User: A methionine just after a pair of serines marks the site on this target, a carrier domain-containing protein from Lentisphaerota.

Target: MENPTADQVKAWLLEEISAITGTDAKLIDPSHSLSQNGISSMGFVELLIGISREFKIELLNSELSASDVASIDAFAAKIARTGS

Starting minibinder: SRRRRARRRIERFYRRLDRRASRITRRMRRARNVSDDNVRFVSNVLYDLVDEVYTELFRVLEGGNLDEIEQLIDEVDDLFDELEDQVERFIRRR

Predicted structure:
Amino acid sequence: MENPTADQVKAWLLEEISAITGTDAKLIDPSHSLSQNGISSMGFVELLIGISREFKIELLNSELSASDVASIDAFAAKIARTGS
Amino acid sequence: SRRRRARRRIERFYRRLDRRASRITRRMRRARNVSDDNVRFVSNVLYDLVDEVYTELFRVLEGGNLDEIEQLIDEVDDLFDELEDQVERFIRRR
Repeated sequence: MENPTADQVKAWLLEEISAITGTDAKLIDPSHSLSQNGISSMGFVELLIGISREFKIELLNSELSASDVASIDAFAAKIARTGS
Repeated sequence: SRRRRARRRIERFYRRLDRRASRITRRMRRARNVSDDNVRFVSNVLYDLVDEVYTELFRVLEGGNLDEIEQLIDEVDDLFDELEDQVERFIRRR
């Protein structure tokens, strides 16, 4: 996906997190962190790899900070900014 | 016994993962264009993964699921291979 908006990234993330955790995407709280929504360390790494393949960005090398992963909303915004 | 051999397999794998995580961290720290915050973030991700995998492997061992141990090891090796490749590409780009 080229030049994704934060909303497009968020929708993609919610579906991936739903698949990883088995939780209905509507029950995932985007104001909470990945960990608060049930993503383990392995799940997070799998998610980073999926982001690399879907949006063609490598977040491990993109100056990620704790605030960028404090919520799914913040994470989606970071991904969208990095992919632009 | 099979259980004892599997325990040694897990312990050797854990030590190998710890060394891989340390090597990735050191390579990033030596790169000129990688911030201390980025190194810290990646290090936390890697060591959290190593700790979680260790805990999960022993949980699987206690349940007697010896075949699942090898499957989990293979999956984690693949994750680390991809992570190392990403770091290598980043360092070469700089």

How do they meet?

Model: Binder helices 2 and 3 cover target M42, F44, V45, I49 and L60. At the edges, binder E52 hydrogen-bonds around target S40 and S41, while binder R89 and R93 pair with target E58. All structures here, and all verdicts on binding, are computed rather than measured.

User: What does V87M/F90L do in helix 3?

Model: It is predicted to be neutral, so the starting design remains the current lead. M87 reaches target L60 and L90 still meets target N61, but binder R93 loses its salt bridge.

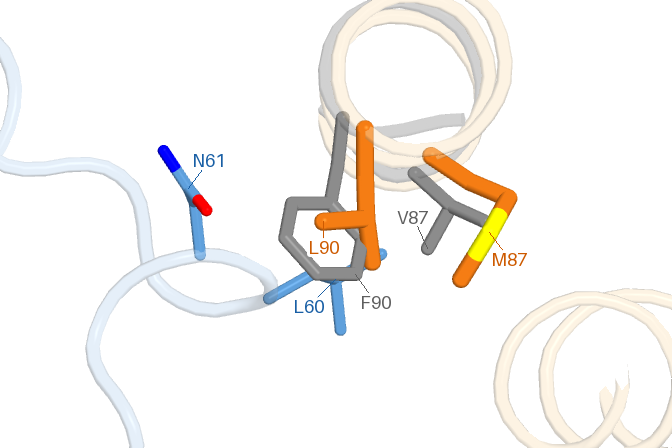
V87M/F90L near target L60 and N61, with old side chains gray, new ones orange and target residues blue. Only one of the repeated predictions is pictured each time, with dashes for its possible hydrogen bonds; a bond that most other predictions lack is treated as absent in the text.

User: And F90T alone?

Model: Predicted affinity holds steady. Threonine rests against target N61 as phenylalanine does, suggesting that this contact needs no ring.

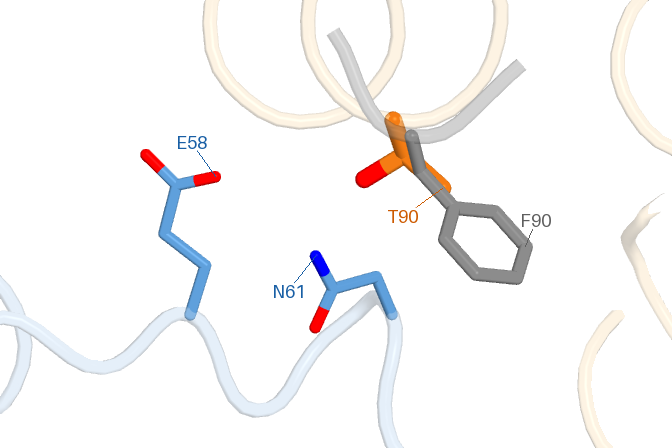
F90T near target E58 and N61.

User: What about S35K, in the loop, with R89N/F90L?

Model: The modelled interaction is about as strong. K35 replaces a hydrogen bond to target E63 with a salt bridge, while N89 gives up the bridge to target E58. These changes may offset each other.

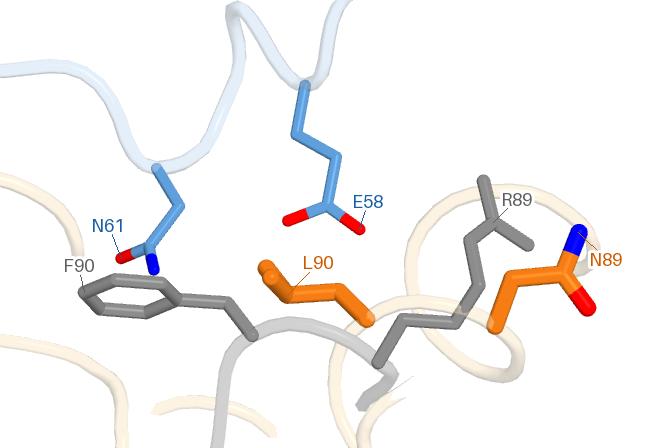
R89N/F90L near target E58 and N61.

User: How does D48Q fare in helix 2?

Model: Predicted affinity decreases. Q48 hydrogen-bonds to target S41, which aspartate only grazes, but binder E52 loses its bonds to target S40 and the M42 backbone. The longer side chain may disturb that polar cluster.

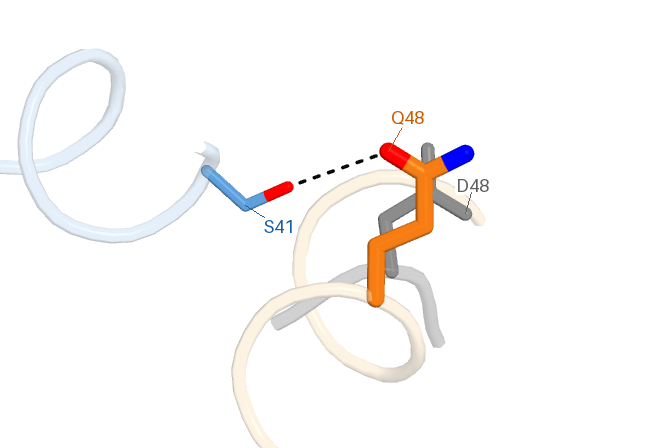
D48Q beside target S41.

User: E82L, in helix 3?

Model: This substitution is predicted to be deleterious. Leucine lies against target I49, as glutamate already does, so its hydrophobicity brings no new partner. Elsewhere, binder L72 leaves target M42 and binder R93 leaves target E58.

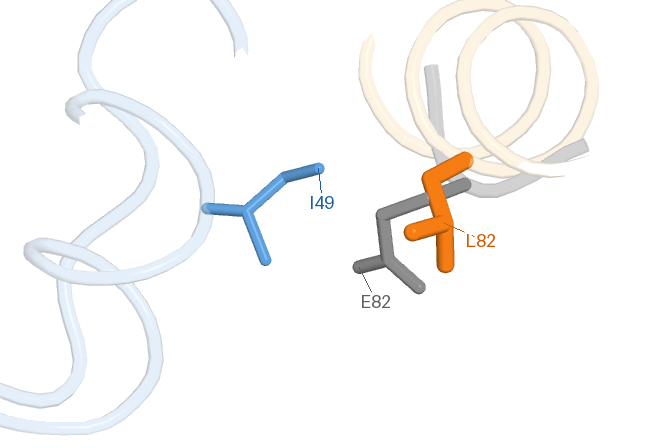
E82L beside target I49.

User: V53L, in helix 2?

Model: The modelled interaction gets weaker. Both side chains only brush target M42, and neighbouring binder E52 loses its bond to target S40, perhaps displaced by the added bulk.

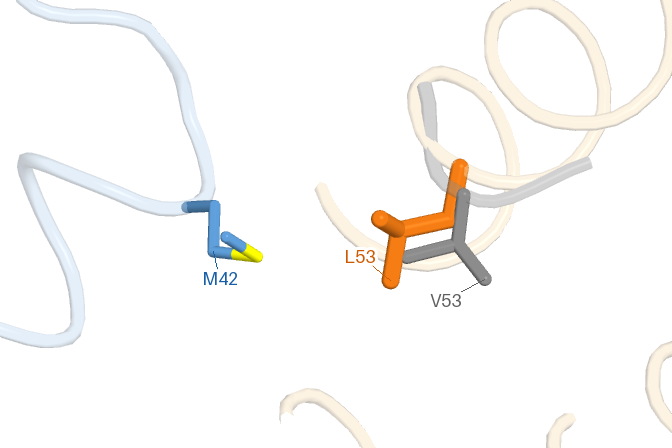
V53L beside target M42.

User: What happens with L49S/E75K, one on each interface helix?

Model: Predicted affinity increases greatly, and this variant becomes the current lead. Where leucine lies against target M42, S49 also hydrogen-bonds to the backbone of target S41 and M42. K75 forms a salt bridge with target E46, replacing a like charge with an opposite one. Either substitution could be responsible.

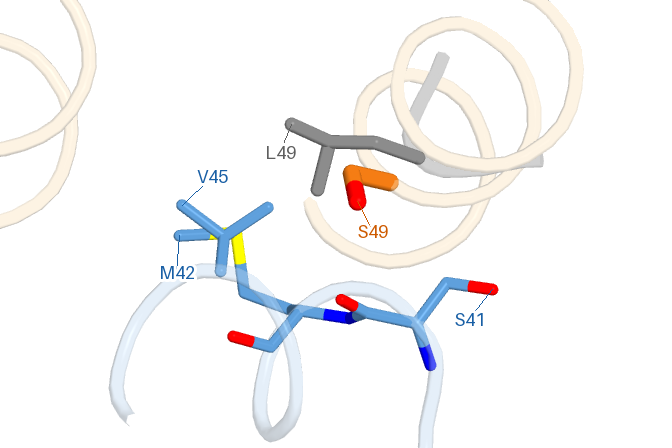
L49S near target S41, M42 and V45.

User: F41Y/D48E in helix 2, with L79M in helix 3?

Model: By the model, this is less likely to bind than the current lead. Y41 keeps target F44 and L64 but loses S65, A66 and V69. E48 bonds to target S41 and M79 adds target V45, apparently without compensating.

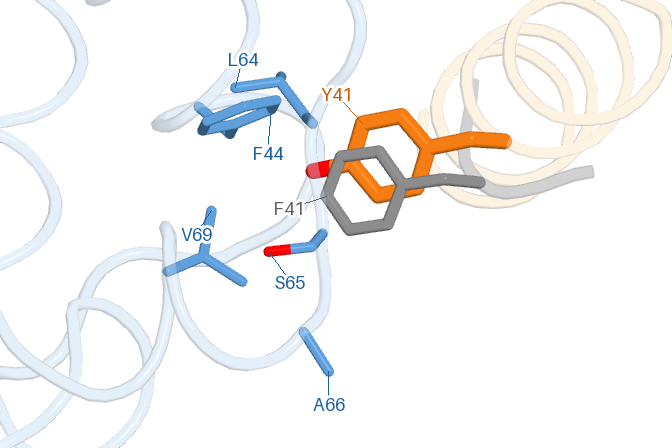
F41Y near target F44, L64, S65, A66 and V69.

User: N38A/F41L, both in helix 2?

Model: The modelled interaction gets much weaker. Alanine cannot make asparagine's hydrogen bond to the target L64 backbone, and L41 loses target F44, S65 and A66. Binder S35 also releases target E63, so the hold on this target loop seems to loosen.

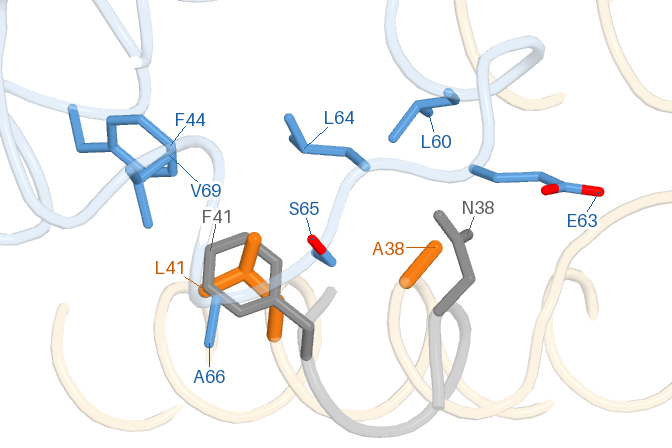
N38A/F41L near target F44, E63 and L64.

User: V34F, in the binder's loop?

Model: The prediction is neutral. Valine skims target E63, and the ring merely skims target L60 as well, probably too lightly to matter.

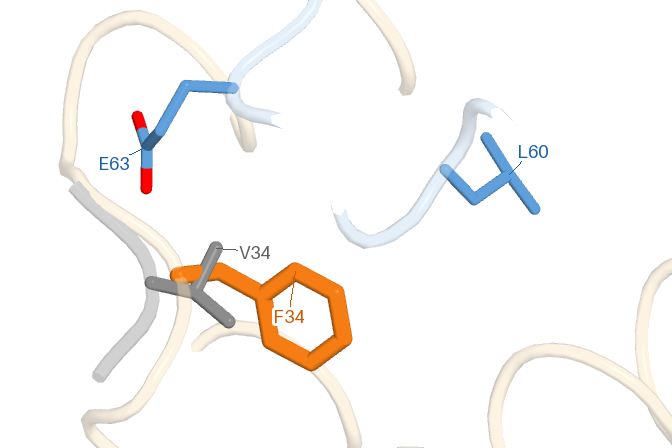
V34F near target L60 and E63.

User: E82W/F90T, in helix 3?

Model: Predicted affinity falls. W82 touches target L48 as well as I49, and T90 hydrogen-bonds to target N61, but binder N38 loses target E63 and L64. F90T is neutral in the starting design, which casts suspicion on the bulky tryptophan.

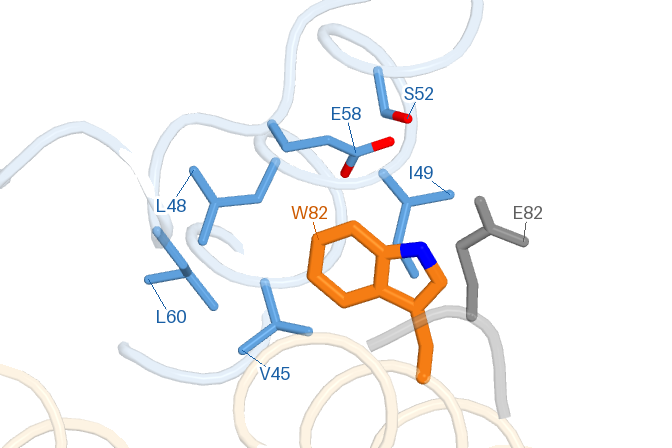
E82W near target L48 and I49.

User: E52T/L79F/F90Y, across both helices?

Model: That is predicted to be strongly deleterious. T52 appears too short for glutamate's hydrogen bonds to target S40, S41 and M42. F79 adds target V45 and Y90 adds target L60, though either ring could also contribute to the decline.

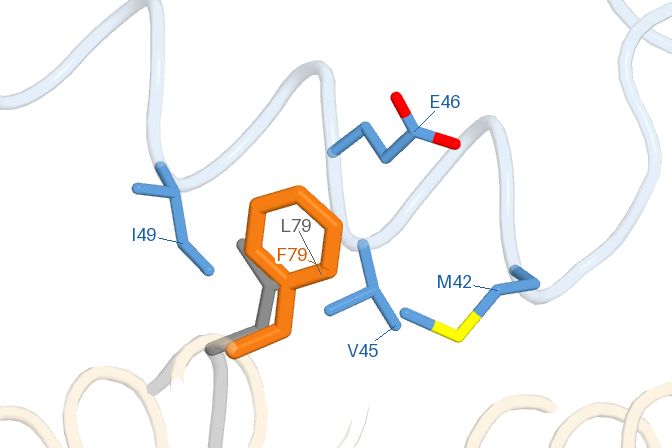
L79F near target M42, V45, E46 and I49.

User: R89Q/F90Y, late in helix 3?

Model: The model makes this far less likely to bind. Uncharged Q89 loses the salt bridge to target E58, while Y90 touches that glutamate alongside target N61. Binder R93 takes over the bridge, so the contacts do not fully explain the drop.

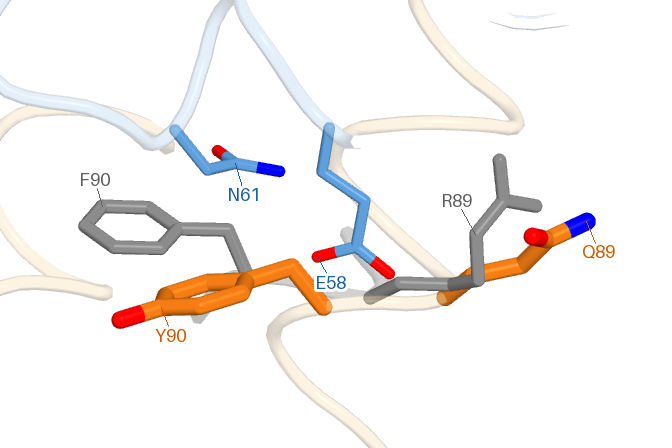
R89Q/F90Y near target E58 and N61.

User: V45A in helix 2, together with R89A?

Model: Predicted affinity decreases sharply. A45 still meets target F44, with less hydrophobic surface to offer, and A89 loses target E58. Binder N38 also loses its bond to target L64. Neither substitution can be singled out.

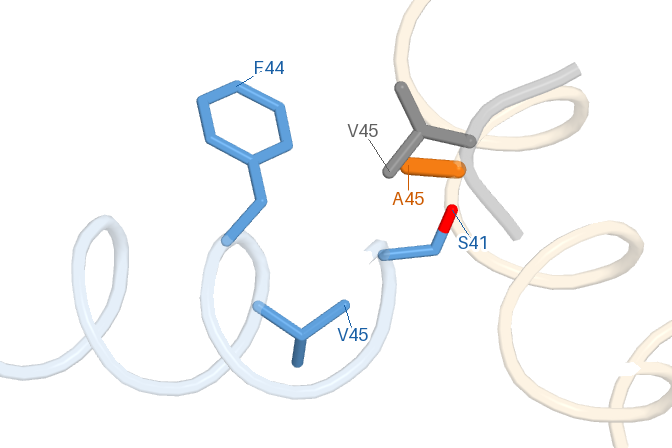
V45A near target S41, F44 and V45.

User: E82S, in helix 3?

Model: It is predicted to be beneficial and joins L49S/E75K in the current lead. Serine keeps the contact with target I49 and adds a hydrogen bond to target R53. Given the leucine and tryptophan results, a small polar group seems to suit this spot.

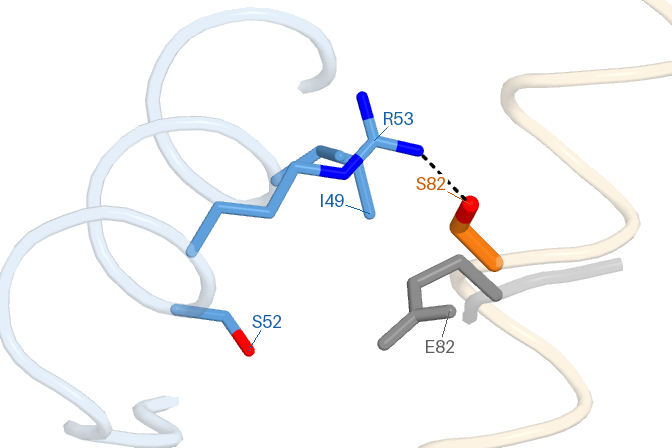
E82S near target I49, S52 and R53.

User: What of A31I/S49L/R94Q, with the first and last in loops?

Model: The modelled interaction gets stronger, making this the current lead. I31 grazes target N61, and position 94 has no lasting contact before or after. L49 trades serine's backbone bonds for packing that extends to target V45, while binder L72 regains target M42. No substitution is isolated, but serine 49 looks dispensable, which hints that K75 drives the earlier gain.

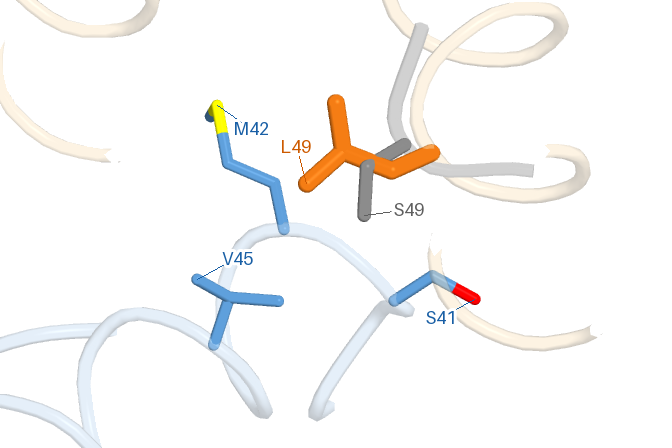
S49L near target S41, M42 and V45.

User: L49A/L79E, one on each helix?

Model: Predicted affinity drops steeply. A49 loses target M42 and V45. E79 bonds to target S40 and still touches M42, but loses target V45, E46 and I49. Shrinking one leucine and charging the other probably undoes the hydrophobic centre.

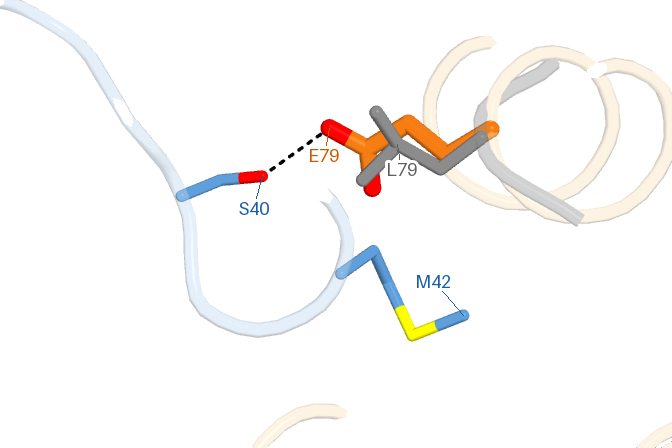
L79E near target S40 and M42, with the old binder laid onto the new pose.

User: F41W/V42L in helix 2, with L83Y in helix 3?

Model: This variant is much less likely to bind, by the model. W41 swaps target S65 for V69, while L42 keeps target L60 and Y83 keeps target V45, I49 and L60. Binder S35 and N38 lose bonds to target E63 and L60, respectively, perhaps because the larger side chains shift the fit.

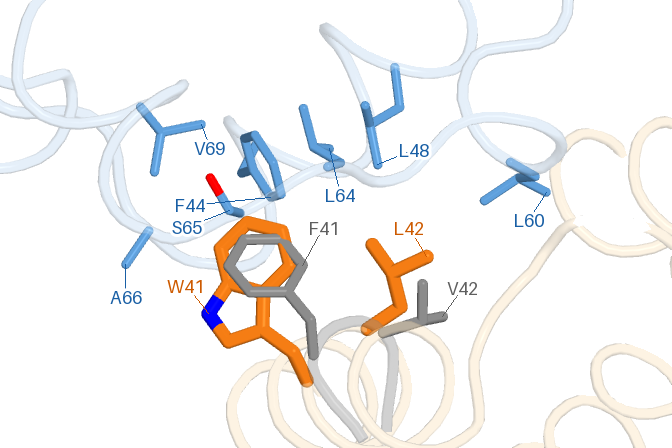
F41W/V42L near target F44, L60, L64, S65 and V69.

User: Which design is best overall?

Model: The one carrying A31I/E75K/E82S/R94Q, with leucine restored at 49. Its predicted affinity is far above that of the start, and its modelled interface is confident.

Final design: SRRRRARRRIERFYRRLDRRASRITRRMRRIRNVSDDNVRFVSNVLYDLVDEVYTELFRVLEGGNLDEIEQLIDKVDDLFDSLEDQVERFIRRQ

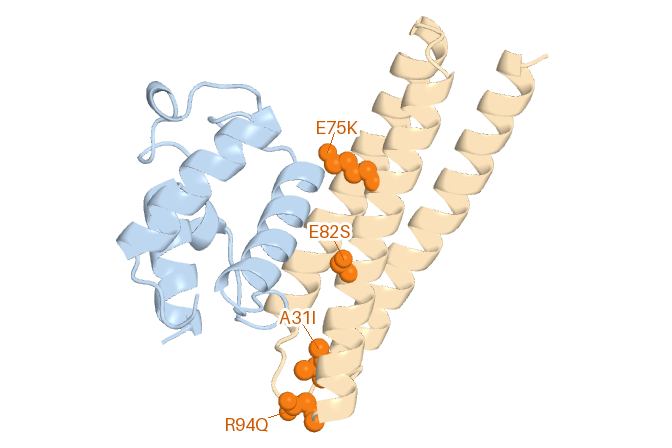
The final complex, with the target pale blue, the binder pale orange and side chains that differ from the start as orange spheres.

User: So what does this target want from a binder?

Model: The predictions favor a hydrophobic centre of moderate size. Binder L49, L79 and L83 cover target M42, V45 and I49, binder F41 and V45 meet target F44, and binder V42 meets target L60.

Around it they favor matched polar partners: a lysine at binder 75 for target E46, a small serine at 82 for target R53, and an arginine at 89 for target E58, though one neutral variant lacks it. Binder E52 supplies hydrogen bonds at target S41, and binder S35 and N38 hold the target loop around E63. Binder 34 tolerates phenylalanine, and 90 tolerates leucine or threonine.

Single substitutions argue against glutamine at binder 48 and leucine at 53 or 82. Less certainly, since the evidence comes from combinations, the predictions disfavor replacing binder F41, shortening N38, V45 or E52, putting a charge at 79, or placing new rings at 79, 82, 83 or 90.